Q: What are we starting from?

A: An antibody Fv against Carrier domain-containing protein, possibly just one domain of it. The structures and binding effects here are plausible, but all are computed rather than measured.

Q: Here is the target: MSADPHADRILAEVAGMLAEIVGEELLIAAEITPDSGFDDDLALESIEFVALAGRLQERYGDRVDFIAFLADLEIEEIMAMTVGRLVEHIAACTRAEAVGGAGR

And the starting design: VH: EVQLVESGGGLVQPKGSLKLSCATSGFTFSDHEMHWVRQAPGKDLEWVARINKKSRGYATYYAASVKDRITISRDDSQSMLYLEMNSLRSEDTAMYYCVRVERELIIKPGAFWGQGTTLTVSS VL: EIQMTQTTSSLSASLGDRVTISCRASQDIKKFLNWYQQQPDGAVKLLIYYTSSLESGVPSRFSGSGSGTDYSLTITNLEQEDIATYFCQQDLSGLRTFGGGTKLEIK

Structure prediction before any mutation:
């Protein structure tokens, strides 16, 4: 059970972007959850993933460096990427308290 | 063992029609996007068509050079891939390969290729 | 449509040599670049996907690199079995375009 409403809002935004990119009729039978794999469950194509990255850069790009995020992953992690993994990263980068770090 | 076996090639007159088949075995056919790739004698490899798996609605894509003359289709219950070609031209003369895609997202490499079947369009 | 160019159509090299085959895309393909080997008998196999990832069973003497529009395949310690034609292919877009191929011969 998610106790993080910030992550839940981000998930909803990402799911909306995916529906626009892939077409809602192709996703009607599929529920997008944090466990949804971009490859295994959504069968997302390379151009669709790049389109998603562009939408995310437009929406969150002042807080999140998606190129750096992907560059730190092993190829197996990229191929097994889930919606939840991406949402967690965005959530971590967009929390003011997380950026503050030291929290005395 | 994974096997992809193309058949149905042969000699055809211009403006004729032909249907190529690819019989597959050794894997769960319905889990894979399938492609046709061709190579004219002494020429480059040319991607011709692809058909996605059921979870993507069996979406099809065609190269501009063959659009409106070619239909890709599949029968998951028989593990068969097909390429129906109409209005054949001399430039359609080529070896045609059936290709299994290993991965869908970010990377869609054609990791398994059949031996090919030859289509010759007479002049 | 994304065009792929391999300017070198053939190469000759000696056994044990190192060779590099170049491939250029007409636009940034975001590392969605694969390399294939075609044997003289026509058999084709995938060597490298996503610029630098080796397909299972491919010898480590094969490696790939690149970004943006410029990519390369490097083969070290050439062996007789490496006589083949090598194709690059972009798979960023659904149109899947190939380069013109580079034929490798052992002299």
């Amino acid at each position: 059970m998610s106790a993080d409403p910030h992550a839940d809002r981000i998930l909803a935004e990402v799911a909306g972007m995916l529906a626009e990119i892939v077409g809602e009729e192709l996703l009607i039978a599929a529920e997008i959850t944090p466990d949804s794999g971009f490859d295994d469950d959504l069968a997302l194509e390379s151009i669709e993933f790049v389109a998603l990255a562009g939408r995310l850069q437009e929406r969150y790009g002042d807080r999140v460096d998606f190129i750096a995020f992907l560059a730190d992953l092993e190829i197996e992690e990229i191929m097994a990427m889930t919606v939840g993994r991406l949402v967690e990263h965005i959530a971590a980068c967009t929390r003011a308290e997380a950026v503050g770090g030291a929290g005395r | 063992e994974v096997q992809l076996v193309e058949s149905g090639g042969g000699l055809v007159q211009p403006k004729g029609s032909l249907k190529l088949s690819c019989a597959t075995s050794g894997f769960t056919f319905s889990d894979h996007e399938m492609h046709w790739v061709r190579q004219a004698p002494g020429k480059d490899l040319e991607w011709v068509a692809r058909i996605n798996k059921k979870s993507r609605g069996y979406a099809t894509y065609y190269a501009a050079s063959v659009k409106d003359r070619i239909t890709i289709s599949r029968d998951d219950s028989q593990s068969m891939l097909y390429l129906e070609m109409n209005s054949l031209r001399s430039e359609d003369t080529a070896m045609y390969y059936c290709v299994r895609v290993e991965r869908e997202l970010i990377i869609k490499p054609g990791a398994f290729w059949g031996q090919g079947t030859t289509l010759t369009v007479s002049s | 449509e994304i065009q792929m160019t391999q300017t070198t159509s053939s190469l000759s090299a000696s056994l044990g040599d190192r060779v590099t085959i170049s491939c250029r895309a007409s636009q940034d393909i975001k590392k969605f670049l694969n390399w294939y080997q075609q044997q003289p008998d026509g058999a084709v196999k995938l060597l490298i996907y996503y610029t630098s990832s080796l397909e299972s069973g491919v010898p480590s003497r094969f490696s790939g690199s690149g970004s943006g529009t410029d990519y390369s395949l490097t083969i070290t310690n050439l062996e007789q079995e490496d006589i083949a034609t090598y194709f690059c292919q972009q798979d960023l877009s659904g149109l899947r375009t190939f380069g013109g191929g580079t034929k490798l011969e052992i002299k």

How does it sit?

A: Numbering runs sequentially along each chain, and residues not marked heavy or light are the target's. Heavy CDR-H2 faces an acidic stretch, where heavy Arg50 pairs with Glu45 and heavy Arg56 with Glu48. Heavy Leu105, Ile106 and Ile107 in CDR-H3 cover hydrophobic residues, including Phe38, Phe49 and Ile75. The light chain rests against the helix bearing Ser46, Ile47 and Val50.

Q: What does heavy N52R + K54W do?

A: It comes out ahead in the prediction and becomes the best design so far. Heavy Asn52 hydrogen-bonds to Glu45, whereas the longer arginine reaches the backbone of Ala43. Heavy Lys54 has no lasting partner, but tryptophan lays its ring against Ile28. Either substitution could be responsible.

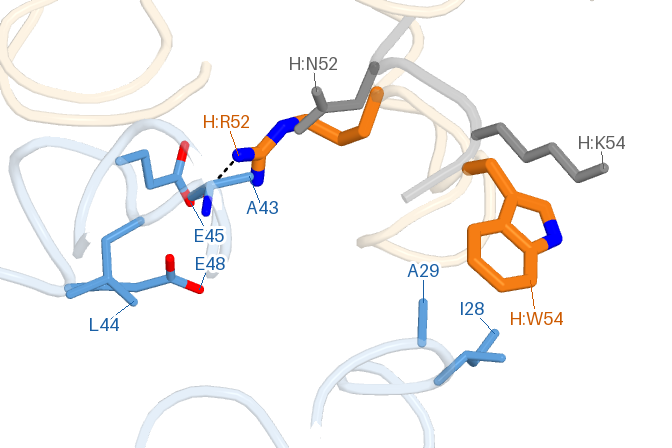
Heavy N52R + K54W near Ile28, Ala43 and Glu45, with old side chains gray, new ones orange and target residues blue. Throughout, dashed lines are the polar contacts of just the one model drawn; the text follows the consensus of the predictions, so the two can differ.

Q: And heavy R52M on top of that?

A: A weaker binder is expected, with no reliable placement on the target. Methionine cannot donate heavy Arg52's hydrogen bond to Ala43 and lacks its charge, which probably suits these acidic surroundings.

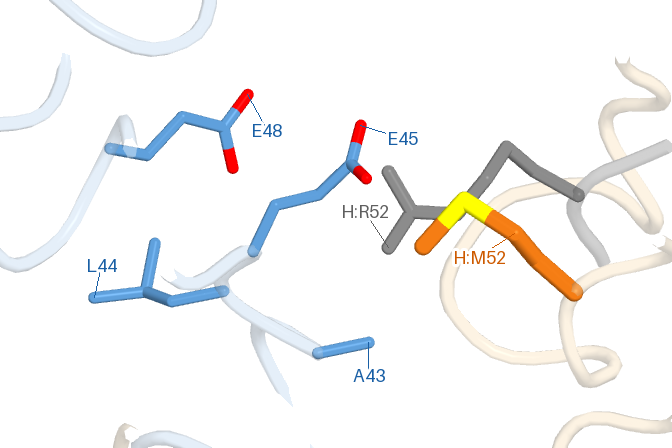
Heavy R52M beside Ala43, Glu45 and Glu48.

Q: What about heavy R52A + S55T?

A: This falls behind the best design so far in the prediction, and its pose is uncertain. Alanine also gives up the bond to Ala43, while heavy Ser55 only grazes the target, so threonine's part is unclear.

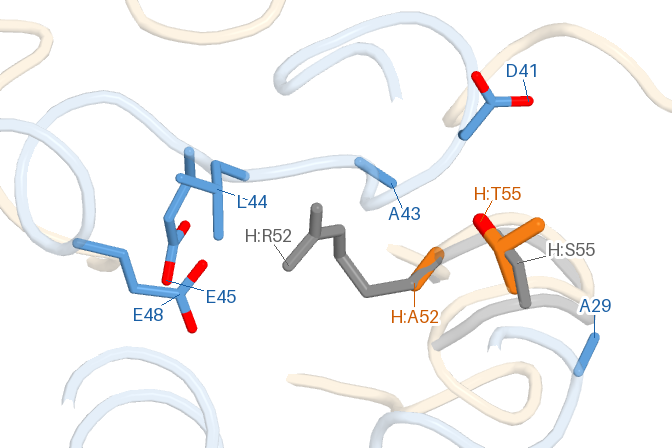
Heavy R52A + S55T overlaid on the earlier pose, near Asp41, Ala43 and Glu45.

Q: How does heavy G57T + R103Q + E104L fare?

A: It is expected to be a much stronger binder and is carried forward. Heavy Thr57 nestles against Leu26, Leu27 and Ile28, which glycine hardly reaches. In CDR-H3, heavy Arg103 surrenders its salt bridge to Asp39 and its contact with Met79, and glutamine only brushes the target. Heavy Leu104 leans on Asp39, replacing a glutamate that bonded to it through the backbone. The pose shifts, and heavy Lys53 now pairs with Asp39. Filling a hydrophobic patch and removing an acid near an acid may both help.

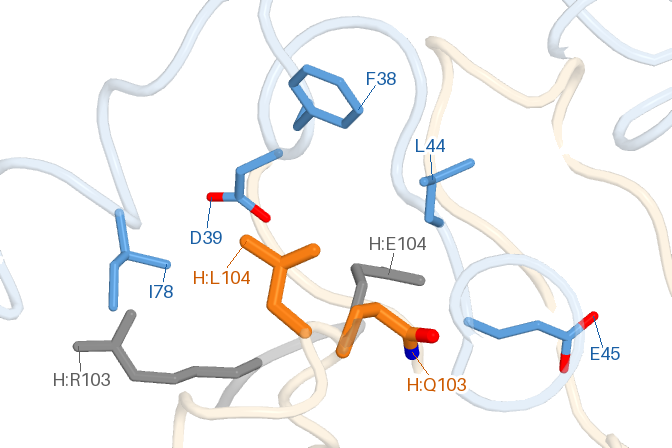
Heavy R103Q + E104L near Phe38, Asp39 and Leu44, with the old binder overlaid on the new pose.

Q: What happens with heavy W54K + T57G?

A: The prediction puts it far behind. Restoring both starting residues removes their packing on Leu26, Leu27 and Ile28, and heavy Arg56 loses its bond to the Leu26 backbone. That suggests this hydrophobic loop is worth covering.

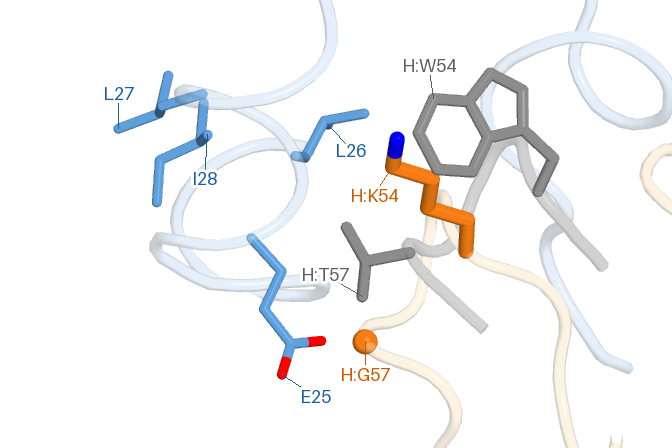
Heavy W54K + T57G beside Leu26, Leu27 and Ile28.

Q: And heavy K53Y + R56L + T57I?

A: Expect a much weaker binder, with no dependable pose. Heavy Lys53's salt bridge to Asp39 cannot survive, nor can heavy Arg56's to Glu48. Leucine also lacks arginine's donors for nearby backbone oxygens. These losses could mask whatever isoleucine does at heavy Thr57's hydrophobic patch.

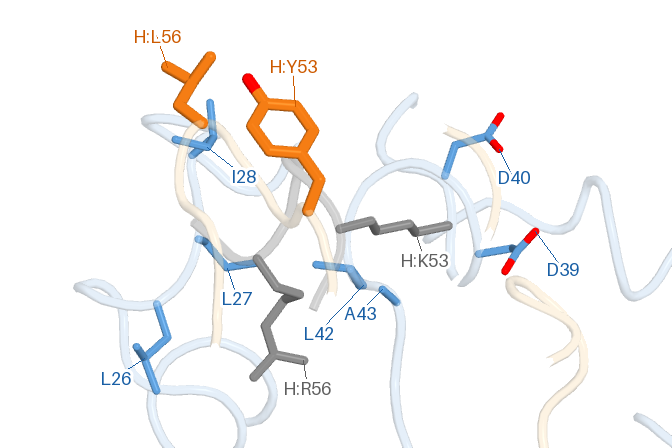
Heavy K53Y + R56L overlaid on the earlier pose, near Leu26, Asp39 and Ala43.

Q: What does light K30A do?

A: It comes out far behind in the prediction, and the complex is no longer well defined. Light Lys30, in CDR-L1, lies against Val50. Alanine removes both reach and positive charge, though that contact alone hardly explains so large a drop.

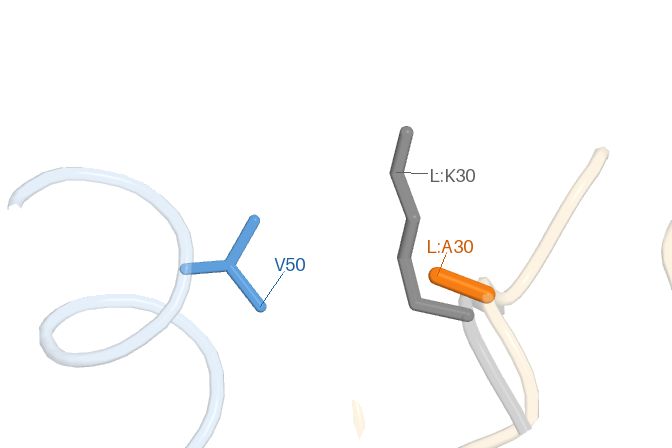
Light K30A overlaid on the earlier pose, beside Val50.

Q: How about heavy R56M + L104I with light F32Y?

A: This is expected to be a far weaker binder, and no clear pose emerges. Methionine cannot reproduce heavy Arg56's polar bonds. Isoleucine changes the branching where heavy Leu104 meets Asp39, and tyrosine adds a hydroxyl where light Phe32 covers Ser46 and Val50. Their shares cannot be separated.

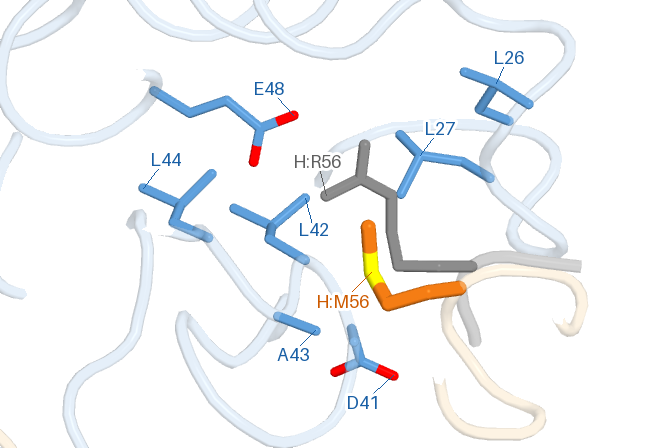
Heavy R56M overlaid on the earlier pose, near Leu26, Leu42, Ala43 and Glu48.

Q: And heavy S55L + T57Y with light F32H?

A: In the prediction it lands far behind, without a trustworthy pose. Heavy Ser55 now hydrogen-bonds to the backbone of Asp40 and Asp41, and leucine has no hydroxyl to offer. Tyrosine may crowd heavy Thr57's patch, while histidine puts a more polar ring by Val50.

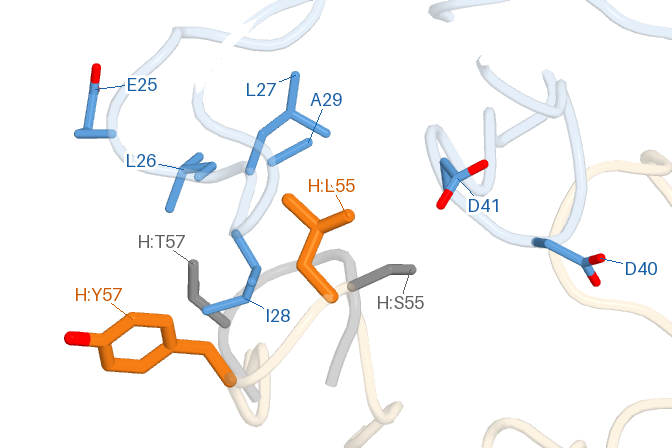
Heavy S55L + T57Y overlaid on the earlier pose, near Leu26, Ile28, Asp40 and Asp41.

Q: What of heavy K53Y + T57M?

A: A much weaker binder is predicted. Heavy Tyr53 merely skims Asp39, where lysine forms a salt bridge, and heavy Met57 keeps only Leu26 from threonine's patch. The pose moves and heavy Ser55 lets go of Asp40 and Asp41, suggesting that these CDR-H2 contacts support one another.

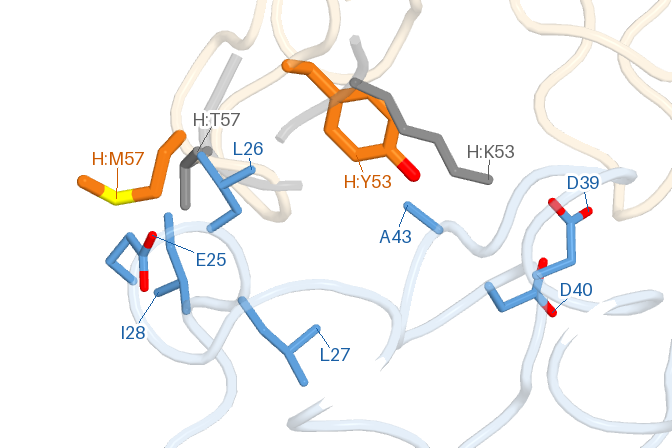
Heavy K53Y + T57M near Leu26, Ile28 and Asp39.

Q: What does heavy P109R do?

A: It comes out ahead in the prediction and is kept. Neither residue holds a steady target contact at this CDR-H3 position. Elsewhere, heavy Arg52 pairs with Glu45 and heavy Leu104 reaches Ile75, while heavy Lys53 loses its salt bridge. The benefit may be indirect, through loop shape or added positive charge.

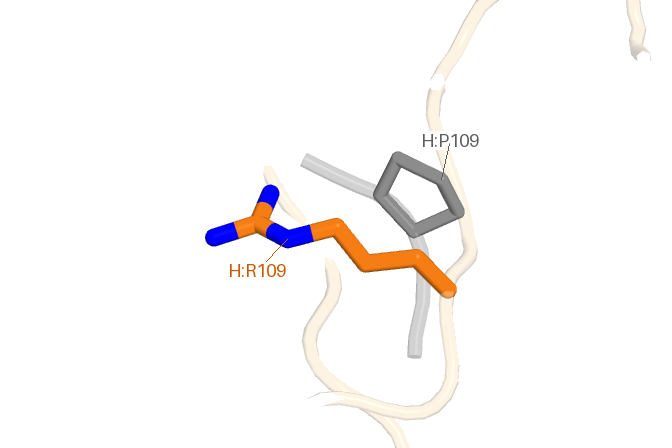
Heavy P109R, with no target residue close enough to draw.

Q: And heavy S55G with light D91N + L92F?

A: It trails far behind the new best in the prediction, with its placement unresolved. Glycine drops heavy Ser55's hydroxyl. In CDR-L3, light Asp91 and Leu92 bond through their backbones to Ser46 and Ile47, and a bulky phenylalanine might disturb that close fit.

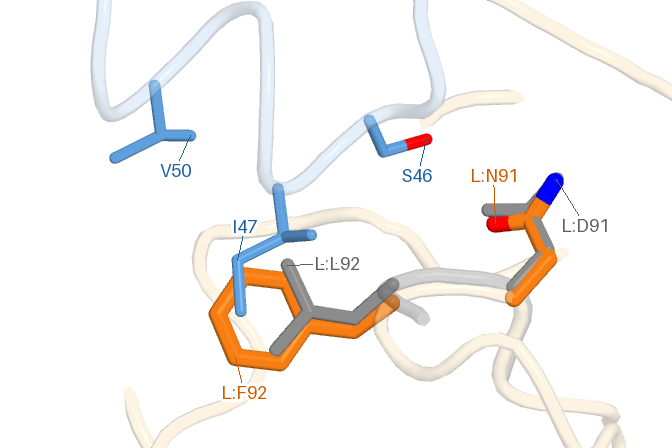
Light D91N + L92F overlaid on the earlier pose, near Ser46, Ile47 and Val50.

Q: How does light T51A + G94S fare?

A: It is expected to be a stronger binder and becomes the best design so far. Light Ser94 donates a hydrogen bond to Glu45, where glycine has no steady contact. Light position 51 stays out of contact either way. Heavy Lys53 regains its Asp39 salt bridge as heavy Arg52 loses its own to Glu45. The serine is the likelier contributor, though it is not isolated.

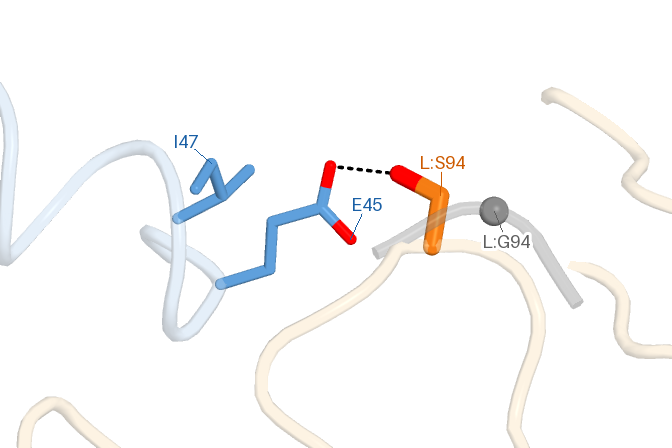
Light G94S beside Glu45 and Ile47.

Q: What about heavy R50T with light F32I + L92N?

A: The prediction leaves it far behind. Heavy Arg50's salt bridge to Glu45 disappears, as does the grip of light Phe32 and Leu92 on the helix from Ser46 to Val50. None of the replacements finds a lasting partner, and the shifted pose also costs heavy Arg52 and Lys53 their bonds.

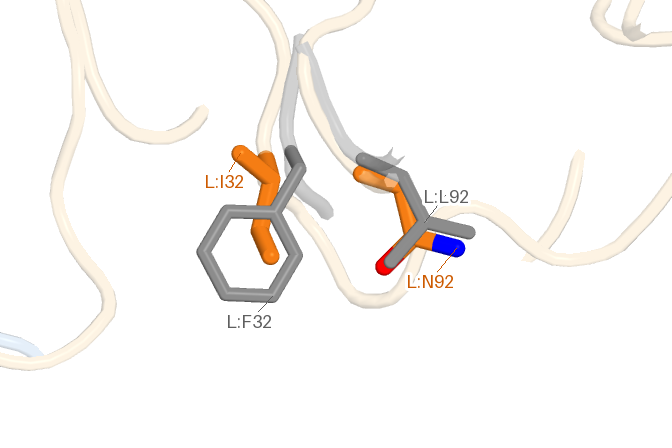
Light F32I + L92N, with the old binder overlaid on the new pose and no target residue close enough to draw.

Q: And heavy H32Y + E33V + G110T?

A: It is expected to be a much weaker binder. None of these positions, in CDR-H1 and CDR-H3, steadily touches the target before or after. Heavy Ile107 slips off Ile75 and heavy Arg109 off Met79, which it had come to touch. Altered loop support is possible, but the contacts leave the size of the loss unexplained.

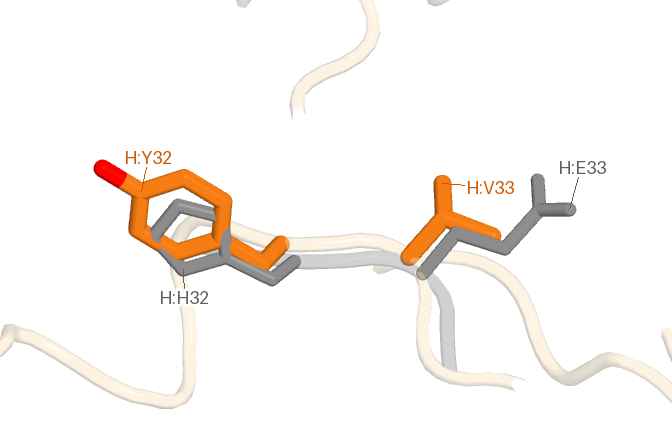
Heavy H32Y + E33V, with no target residue close enough to draw.

Q: Which design is best overall?

A: The one carrying heavy N52R + K54W + G57T + R103Q + E104L + P109R and light T51A + G94S. It is predicted to be a much stronger binder than the start, with a confidently modelled interface.

Its sequence is: VH: EVQLVESGGGLVQPKGSLKLSCATSGFTFSDHEMHWVRQAPGKDLEWVARIRKWSRTYATYYAASVKDRITISRDDSQSMLYLEMNSLRSEDTAMYYCVRVEQLLIIKRGAFWGQGTTLTVSS VL: EIQMTQTTSSLSASLGDRVTISCRASQDIKKFLNWYQQQPDGAVKLLIYYASSLESGVPSRFSGSGSGTDYSLTITNLEQEDIATYFCQQDLSSLRTFGGGTKLEIK

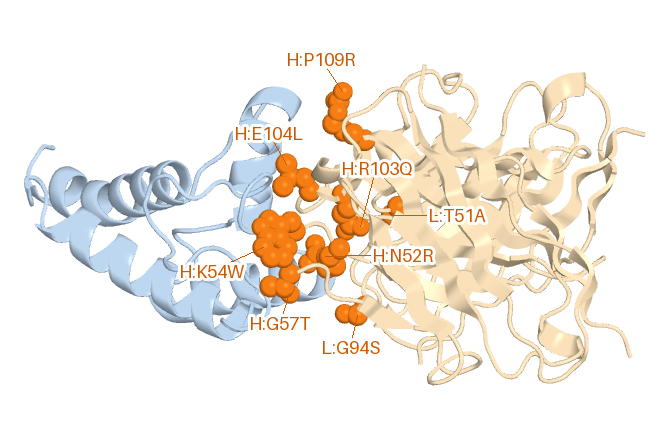
The final complex, with the target pale blue, the binder pale orange and side chains that differ from the start as orange spheres.

Q: So what does this target want from a binder?

A: The predictions favor positive charges and hydrogen-bond donors along its acidic stretch: heavy Arg50 and light Ser94 at Glu45, heavy Lys53 at Asp39, heavy Arg56 at Glu48, heavy Arg52 at the Ala43 backbone, and a small heavy Ser55 by Asp40 and Asp41.

They also favor nonpolar cover on either side. Heavy Trp54 and a compact Thr57 meet the loop from Leu26 to Ile28, while heavy Leu104 through Ile107 cover Phe49, Leu70, Ile75, Ile78 and Met79. Light Lys30, Phe32 and Leu92 hold the helix around Ile47 and Val50, and heavy Arg109 is preferred to proline.

They argue against neutralizing those CDR-H2 charges, shortening light Lys30, putting bulk at heavy 55 or 57, or assuming that residues out of contact are free to change. Apart from heavy 52, heavy 109 and light 30, these preferences rest on contacts and combined substitutions, so they are less certain individually.